# A helical minibinder against bacterial tRNA-specific adenosine deaminase

The starting design is a 94-residue minibinder that lays its first two helices against strands and neighbouring loops of a bacterial tRNA-specific adenosine deaminase.

Target sequence: MKRALHQAKQGLMRDEVPVGVVLYHEPLSRVIFEGHNLTQTLNTPLAHAEMLAIQEGLRALKAPFLTDCTLYVTLEPCAFCAAGLILSRVGRVVFGAYNPKGGALVHGPHLFDTSPSFAPSYVGGVREDEAGQLLQTFFQQKRKASPEAPDFGPWGG

Starting design: MKKKKKEKKKREKKNAIKQLRNFKKDLERRAKLKGKPIEEVMTEEEQEIFLSIARRFLGLPKPEDYEDAKKQFEELGYDPKEAYFKIMEEVDKL

Predicted complex (target, then binder):
Amino acid sequence: MKRALHQAKQGLMRDEVPVGVVLYHEPLSRVIFEGHNLTQTLNTPLAHAEMLAIQEGLRALKAPFLTDCTLYVTLEPCAFCAAGLILSRVGRVVFGAYNPKGGALVHGPHLFDTSPSFAPSYVGGVREDEAGQLLQTFFQQKRKASPEAPDFGPWGG
Amino acid sequence: MKKKKKEKKKREKKNAIKQLRNFKKDLERRAKLKGKPIEEVMTEEEQEIFLSIARRFLGLPKPEDYEDAKKQFEELGYDPKEAYFKIMEEVDKL
């Protein structure tokens, strides 16, 4: 989780939503991807940190699935990323802050619990205060820059 | 308000039991995959993850960091390394 939080801080400094990710290959004991949200940089709502990690992980391992990988992410995945994690068969997801508005694992549709087929194992709330504070800082800064903007708490929807 | 808070707390404990079972299953899978005993796969990082779930199962307050979490469990009589086996034994009875 420490490296994922570092990546989230990098995202914050780049005016991205501070969600960081690390994809870890368990058999090789090696980080194969680390990064953060790039939705502003790439001008697409689909450039979530988890999706970048999935795509790079599949490419780097030259494998159809990420079954032997653990994904660390600083925020509970949304439905889009949760579906991607199911399709790519990521072995385990470890997340930081809960996402009551946009999360899909322990909130919303509970996608890992309701999947009719494979679903990753998951653990949440790891360093949740540190992860949550980065998000709080980002949305507070965004409110100061655009006072008429909608309230994004708790975490954007 | 009281009923809503009680239901949230019950849901969090039920979720923690589920996460502990998932943690055990995944830890055993990774140990087999690496050809190593559980004790070698149970690194400091994995202990931090385990304690973050286990405190919710036990109803312990949120720790400031990993060292505070270890202290909470030591005050209850758990060595962090032994805590996994003892707690999972209790969960397996549920």
């Amino acid at each position: 989780m420490k490296r994922a939080l570092h990546q989230a801080k990098q995202g914050l400094m780049r005016d991205e939503v501070p969600v960081g990710v690390v994809l870890y290959h368990e058999p090789l004991s090696r980080v194969i991807f680390e990064g953060h949200n790039l939705t502003q940089t790439l001008n697409t709502p689909l450039a979530h940190a988890e999706m970048l990690a999935i795509q790079e992980g599949l490419r780097a391992l030259k494998a159809p699935f990420l079954t032997d990988c653990t994904l660390y992410v600083t925020l509970e995945p949304c439905a889009f990323c949760a579906a991607g994690l199911i399709l790519s068969r990521v072995g385990r997801v470890v997340f930081g802050a809960y996402n009551p508005k946009g999360g899909a694992l322990v909130h919303g549709p509970h996608l890992f619990d309701t999947s009719p087929s494979f679903a990753p194992s998951y653990v949440g709330g790891v360093r949740e205060d540190e992860a949550g504070q980065l998000l709080q800082t980002f949305f507070q800064q965004k409110r100061k820059a655009s006072p008429e903007a909608p309230d994004f708490g708790p975490w954007g929807g | 308000m009281k009923k809503k808070k009680k239901e949230k707390k019950k849901r969090e404990k039920k979720n923690a039991i589920k996460q502990l079972r998932n943690f055990k299953k995944d830890l055993e899978r990774r140990a087999k995959l690496k050809g190593k005993p559980i004790e070698e796969v149970m690194t400091e990082e994995e202990q931090e993850i385990f304690l973050s779930i286990a405190r919710r199962f036990l109803g312990l307050p949120k720790p400031e960091d990993y060292e505070d979490a270890k202290k909470q469990f030591e005050e209850l009589g758990y060595d962090p390394k032994e805590a996994y086996f003892k707690i999972m034994e209790e969960v397996d009875k549920l």

Binder helix 1 forms salt bridges with the target's Asp113, Arg92 and Glu26. Helix 2 covers the target's Val94, Val123 and Val126 and pairs charges with its Arg127 and Glu128.

All structures and effects here come from comparing computed models, not from measurement. Each candidate adds one mutation to the template, meaning the best design so far.

## The helices along the target's strands

Imagine a candidate differing from the template only by Ile53→Asn. How would its affinity compare?

Prediction: Much lower affinity. Ile53, on helix 2, rests against the target's Val123; with asparagine, no reliable bound arrangement emerges. A polar amide is probably a poor partner for this nonpolar surface.

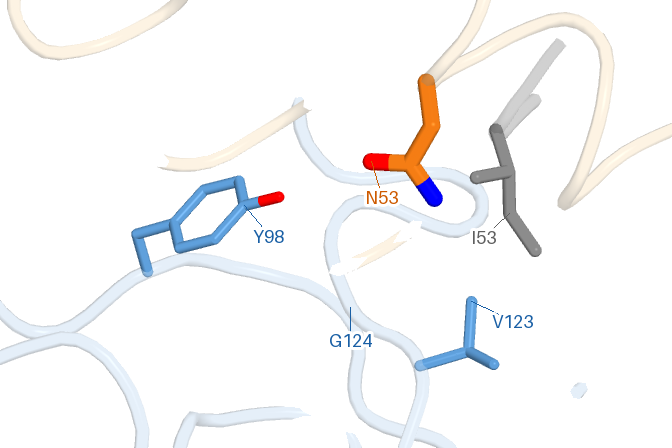
Ile53→Asn, with the old side chain gray, the new one orange, and target Tyr98, Val123 and Gly124 blue. Each close-up shows one of several predicted models, with close polar atoms joined by dashes; the text goes by what most predictions agree on, which may be fewer bonds.

Does Arg55→Leu make the association less stable?

Prediction: Yes, far less stable. Arg55, on helix 2, forms a salt bridge with the target's Glu128. Leucine cannot replace that charge, which may explain why this candidate cannot be placed with confidence.

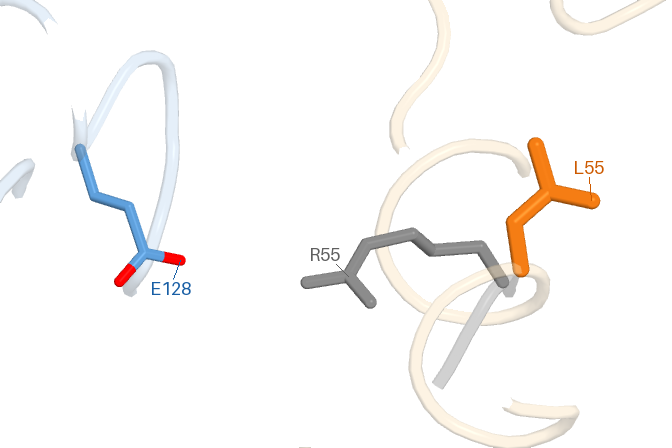
Arg55→Leu beside target Glu128.

Does Arg30→Ile raise, lower or preserve binding?

Prediction: It raises binding greatly. On helix 1, both side chains touch the target's Glu26, but isoleucine removes a positive charge near its Arg92, plausibly relieving repulsion. Binder Asn15, Gln19 and Asn22 also gain contacts with target Tyr122, although binder Asp26 and Arg56 lose salt bridges. This candidate becomes the template.

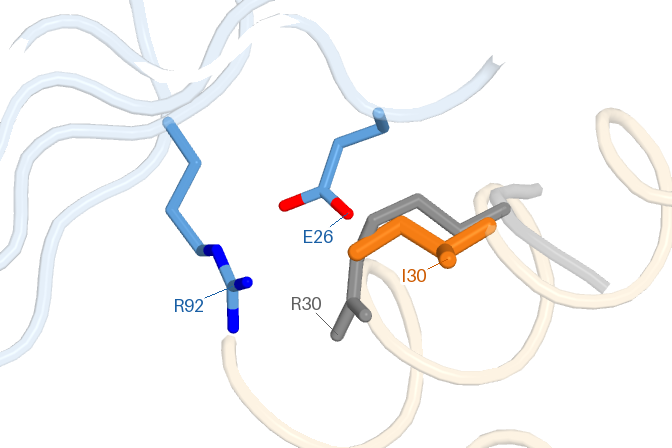
Arg30→Ile beside target Glu26 and Arg92.

Does the Glu45→Val candidate gain or lose affinity?

Prediction: It loses a great deal. Glu45, on helix 2, has no consistent partner in this template. Valine reaches the target's Tyr72, but binder Asn15 and Gln19 lose contact with target Tyr122, a cost that seems to outweigh the new packing.

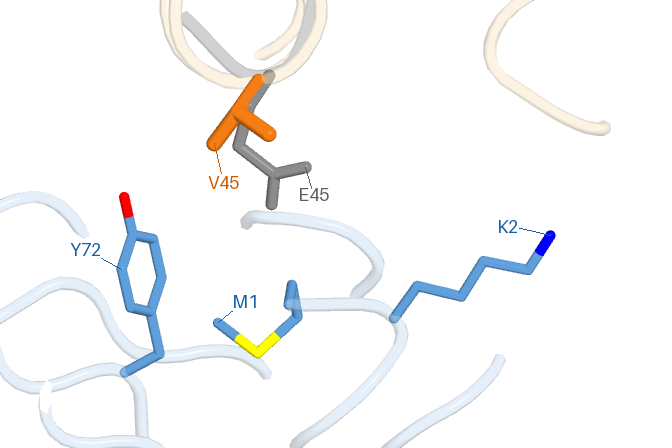
Glu45→Val beside target Met1, Lys2 and Tyr72.

Suppose Leu33→Tyr is introduced. What happens to binding?

Prediction: It probably weakens sharply. Leu33, on helix 1, touches the target's Asp68. Tyrosine keeps that contact, adds a hydrogen bond there and reaches target Pro27. However, binder Lys34 loses its packing and salt bridge with target Glu26, so the larger ring may disturb its neighbour.

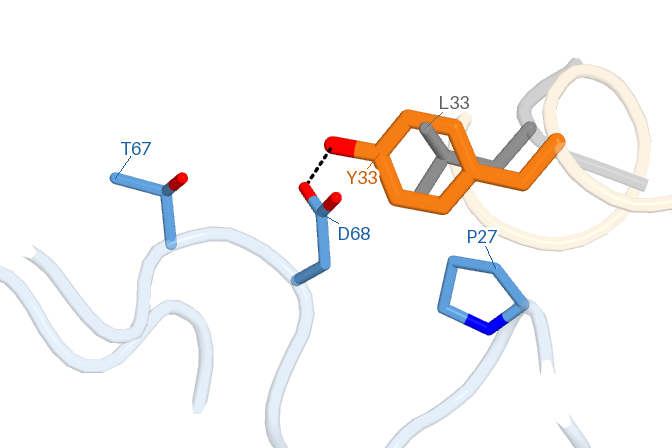
Leu33→Tyr beside target Pro27, Thr67 and Asp68.

How would affinity compare if the only change were Arg56→Glu?

Prediction: Lower than the template's. Arg56, on helix 2, donates a hydrogen bond to the backbone of target Gly124. Glutamate loses it and brings negative charge near target Glu128, where repulsion is likely. Binder Asn15 also loses its bond to target Tyr122.

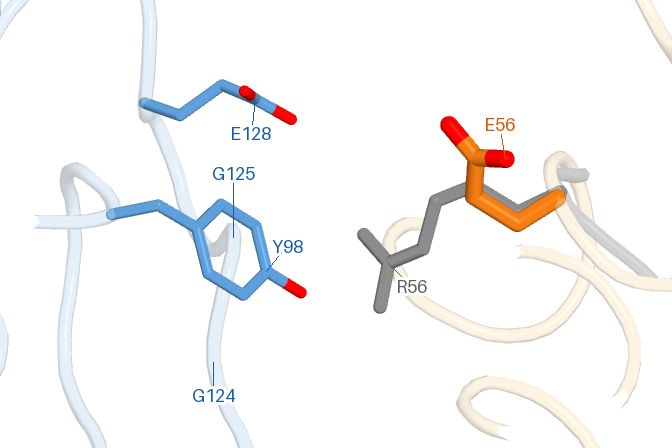
Arg56→Glu beside target Tyr98, Gly124, Gly125 and Glu128.

## Around the target's Tyr122 and Tyr72

Does Gln19→Phe destabilize the complex?

Prediction: Yes, severely. Gln19, on helix 1, lies against target Tyr122 and Val123 and hydrogen-bonds to the Gly124 backbone. Phenylalanine spreads across target Arg92, Val94 and Ser121 through Val123, but its ring cannot make that bond. The binder shifts, gaining contacts near its N-terminus while its Lys18, Asn22 and Asp26 lose polar links, apparently a poor trade.

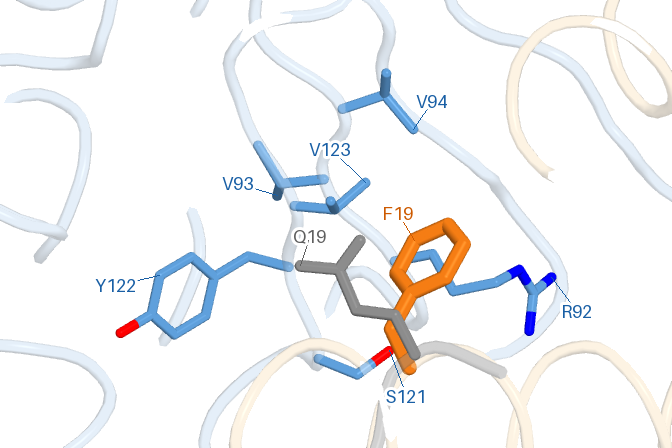
Gln19→Phe, with the old binder laid onto the new pose, beside target Arg92, Val93, Val94, Ser121, Tyr122 and Val123.

Is binding raised, lowered or preserved by Lys18→Glu?

Prediction: Lowered. Lys18, on helix 1, forms a salt bridge with target Asp113 and leans on Tyr122. Glutamate holds neither, presumably repelled by the aspartate, and binder Asn15 and Gln19 lose contacts too.

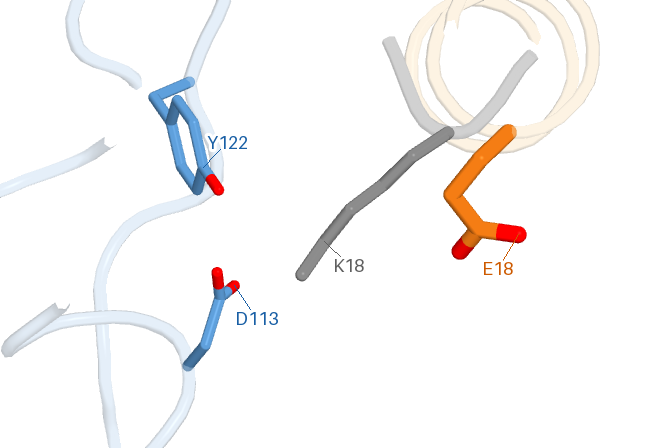
Lys18→Glu beside target Asp113 and Tyr122.

Is affinity gained or lost with Lys18→His?

Prediction: Affinity falls. Histidine still touches target Tyr122 but, being shorter and mostly uncharged, lacks lysine's bridge to Asp113. Both substitutions here suggest that the charge pair matters.

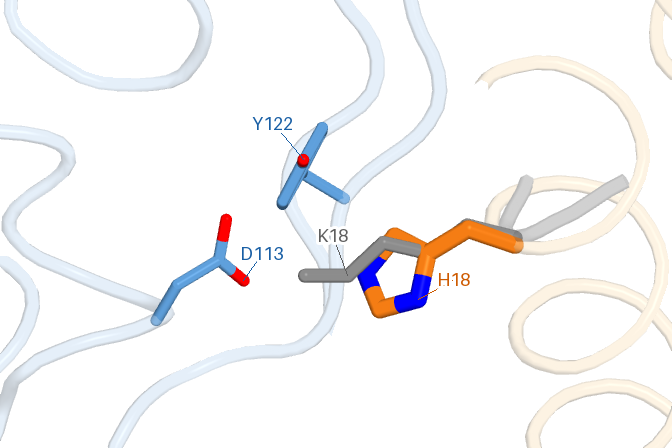
Lys18→His beside target Asp113 and Tyr122.

Suppose the binder carries Glu45→Lys. How does binding respond?

Prediction: It probably becomes much weaker. Where glutamate has no lasting contact, lysine meets the target's Tyr24, hydrogen-bonds to its Tyr72 and pairs with its Glu26. It also approaches the positive target Arg92, and binder Asn15 loses its bond to target Tyr122. These costs may exceed the gains.

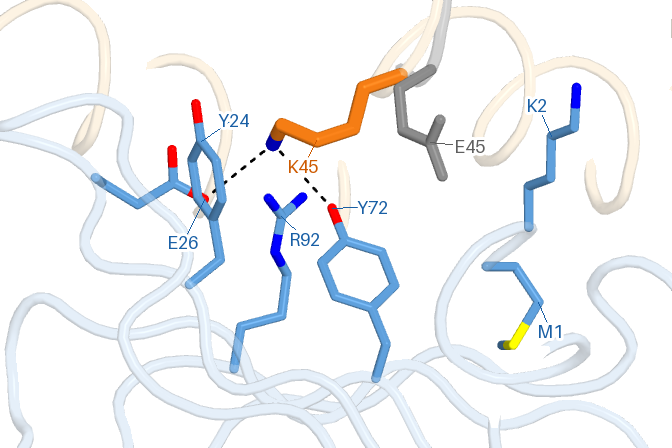
Glu45→Lys beside target Met1, Lys2, Tyr24, Glu26, Tyr72 and Arg92.

Picture the template with Asn15→Glu alone. How does its affinity compare?

Prediction: Higher affinity. On helix 1, glutamate keeps asparagine's hydrogen bond to target Tyr122 and adds packing against that ring and Val106. Binder Lys18 gains a hydrogen bond to the same tyrosine. The longer side chain seems to fit this patch better, and the candidate becomes the template, retaining Ile30.

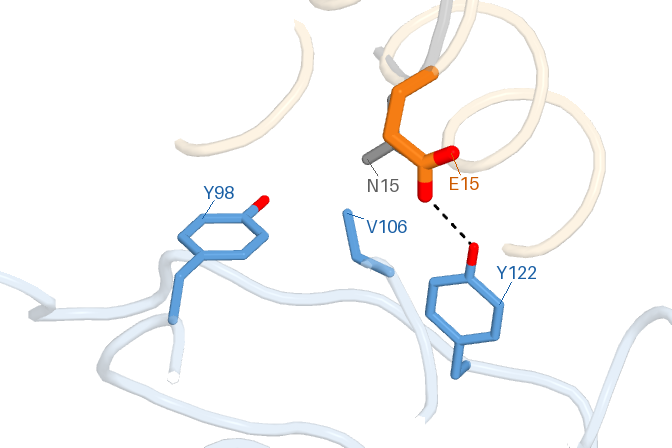
Asn15→Glu beside target Tyr98, Val106 and Tyr122.

## The valine patch and the surrounding surface

Does Ile49→Asn make the association less stable?

Prediction: Yes, stability drops. Ile49, on helix 2, nestles among target Val94, Val123 and Val126, which asparagine only grazes. Binder Lys18, Gln19 and Asn22 also lose contacts, suggesting that this nonpolar packing helps seat both helices.

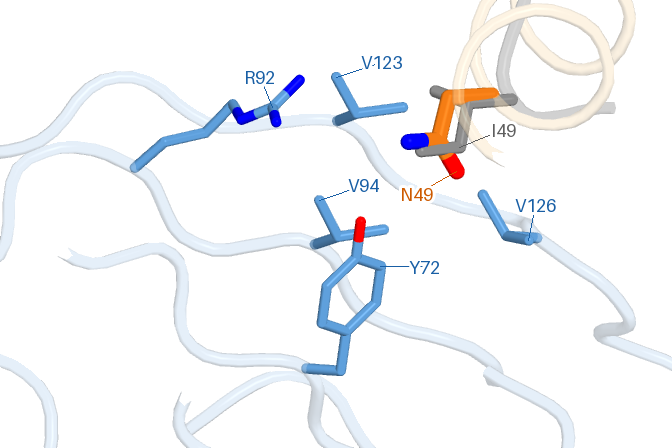
Ile49→Asn beside target Tyr72, Arg92, Val94, Val123 and Val126.

Does Pro80→Leu raise, lower or preserve binding?

Prediction: It roughly preserves binding. Position 80 lies on helix 4, where neither residue keeps contact with the target. The template retains proline.

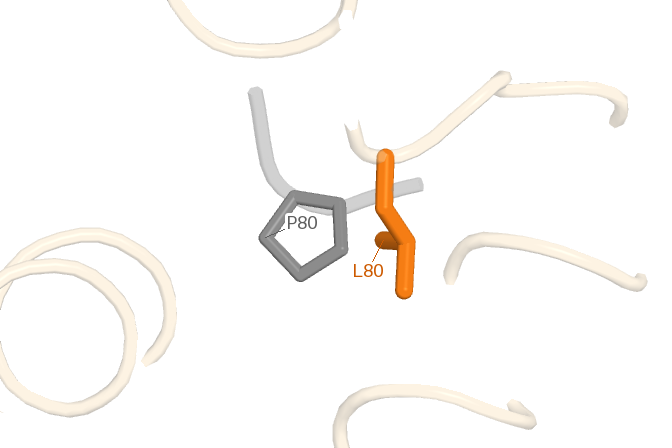
Pro80→Leu, with no target residue near enough to draw.

Does the Glu45→Arg candidate gain or lose affinity?

Prediction: It loses heavily. In the current template Glu45 touches target Tyr72. Arginine hydrogen-bonds to the target's Tyr24 and Tyr72 and pairs with its Glu26, but sits near its like-charged Arg92. Binder Glu15 slips off target Val106, and binder Ile49 off target Val126. As with valine and lysine, local gains seem to unsettle contacts elsewhere.

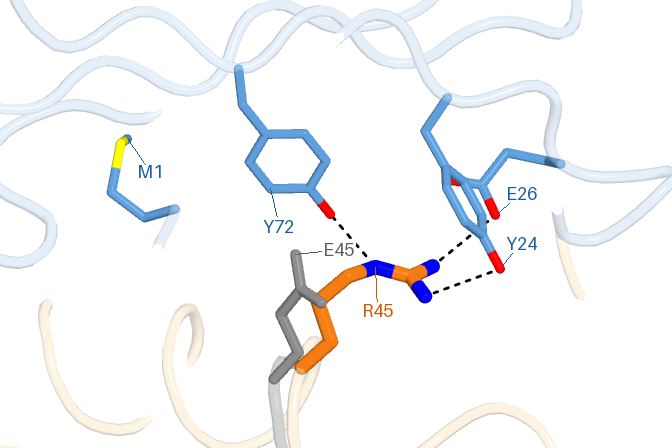
Glu45→Arg beside target Met1, Tyr24, Glu26 and Tyr72.

If Glu12→Gln is introduced, what happens to binding?

Prediction: Probably little change. Neither side chain at this helix 1 position engages the target consistently, so the charge appears dispensable. The mutation is not carried forward.

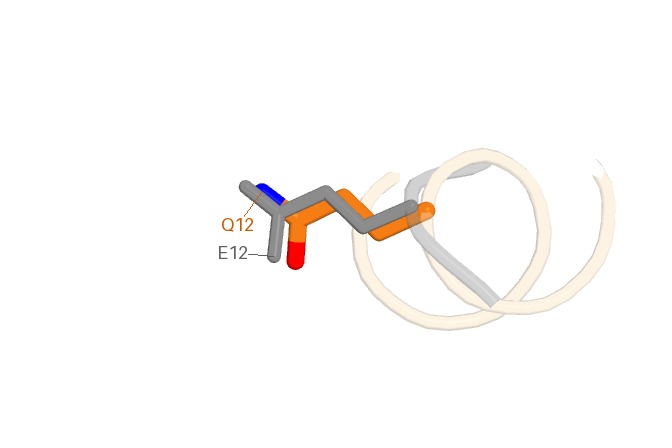
Glu12→Gln, with no target residue near enough to draw.

Imagine changing only Glu64→Lys. How would affinity compare?

Prediction: About the same. Neither residue at this loop position has a steady target partner. Nearby binder Lys62 gains packing against target Glu128 without evident benefit, and the template stays unchanged.

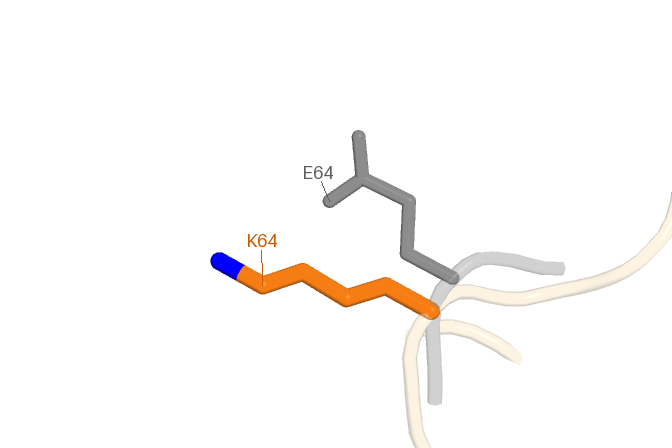
Glu64→Lys, with no target residue near enough to draw.

Is the complex less stable with Gln19→Glu?

Prediction: Yes, much less stable. Glutamate retains a hydrogen bond to the target's Gly124 backbone but loses glutamine's packing against Tyr122 and Val123. Binder Glu15, Lys18 and Asn22 each lose a contact with that tyrosine too. Although the shapes are similar, a charge may be harder to bury here than a neutral amide.

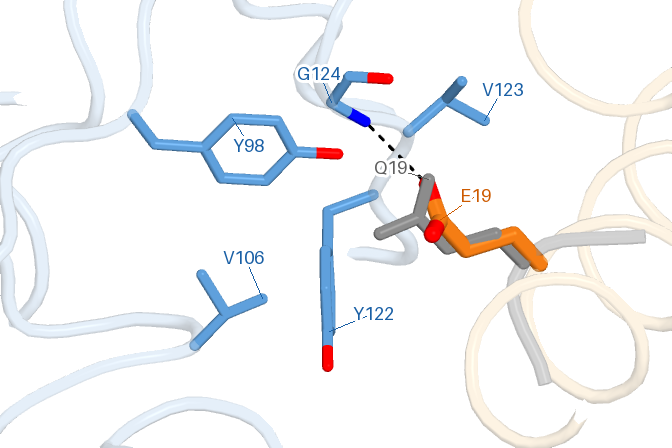
Gln19→Glu beside target Tyr98, Val106, Tyr122, Val123 and Gly124.

## The whole interface

The best design carries Asn15→Glu/Arg30→Ile. It is predicted to bind far better than the starting design, with a confidently modelled interface.

Final design: MKKKKKEKKKREKKEAIKQLRNFKKDLERIAKLKGKPIEEVMTEEEQEIFLSIARRFLGLPKPEDYEDAKKQFEELGYDPKEAYFKIMEEVDKL

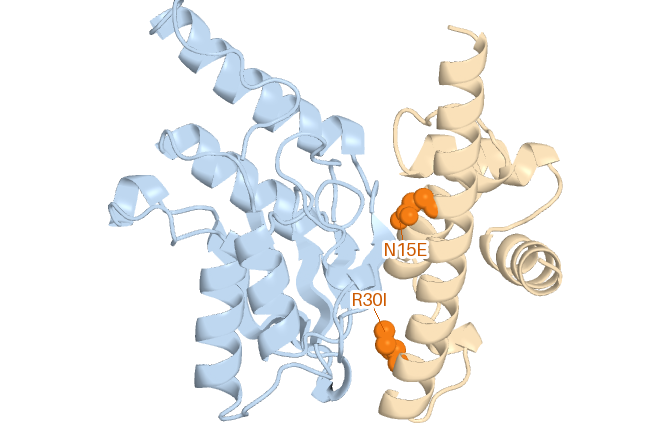
The final complex, with the target pale blue, the binder pale orange, and the mutated Glu15 and Ile30 as orange spheres.

On binder helix 1, the predictions favor a polar network around target Tyr122: glutamate at 15, lysine at 18 to pair with target Asp113, and neutral glutamine at 19 against the strand. Further along, they favor uncharged isoleucine at 30, near target Arg92, and leucine over tyrosine at 33.

On helix 2, they favor nonpolar isoleucines at 49 and 53 over the target's valines, and arginine at 55 to pair with target Glu128. Arginine is preferred to glutamate at 56, and glutamate at 45 outperforms every replacement tried, despite touching little.

The models argue against positive charge at binder positions 30 and 45, polar replacements on the valine patch, and mutations that add local contacts while loosening those with target Tyr122 or Glu26.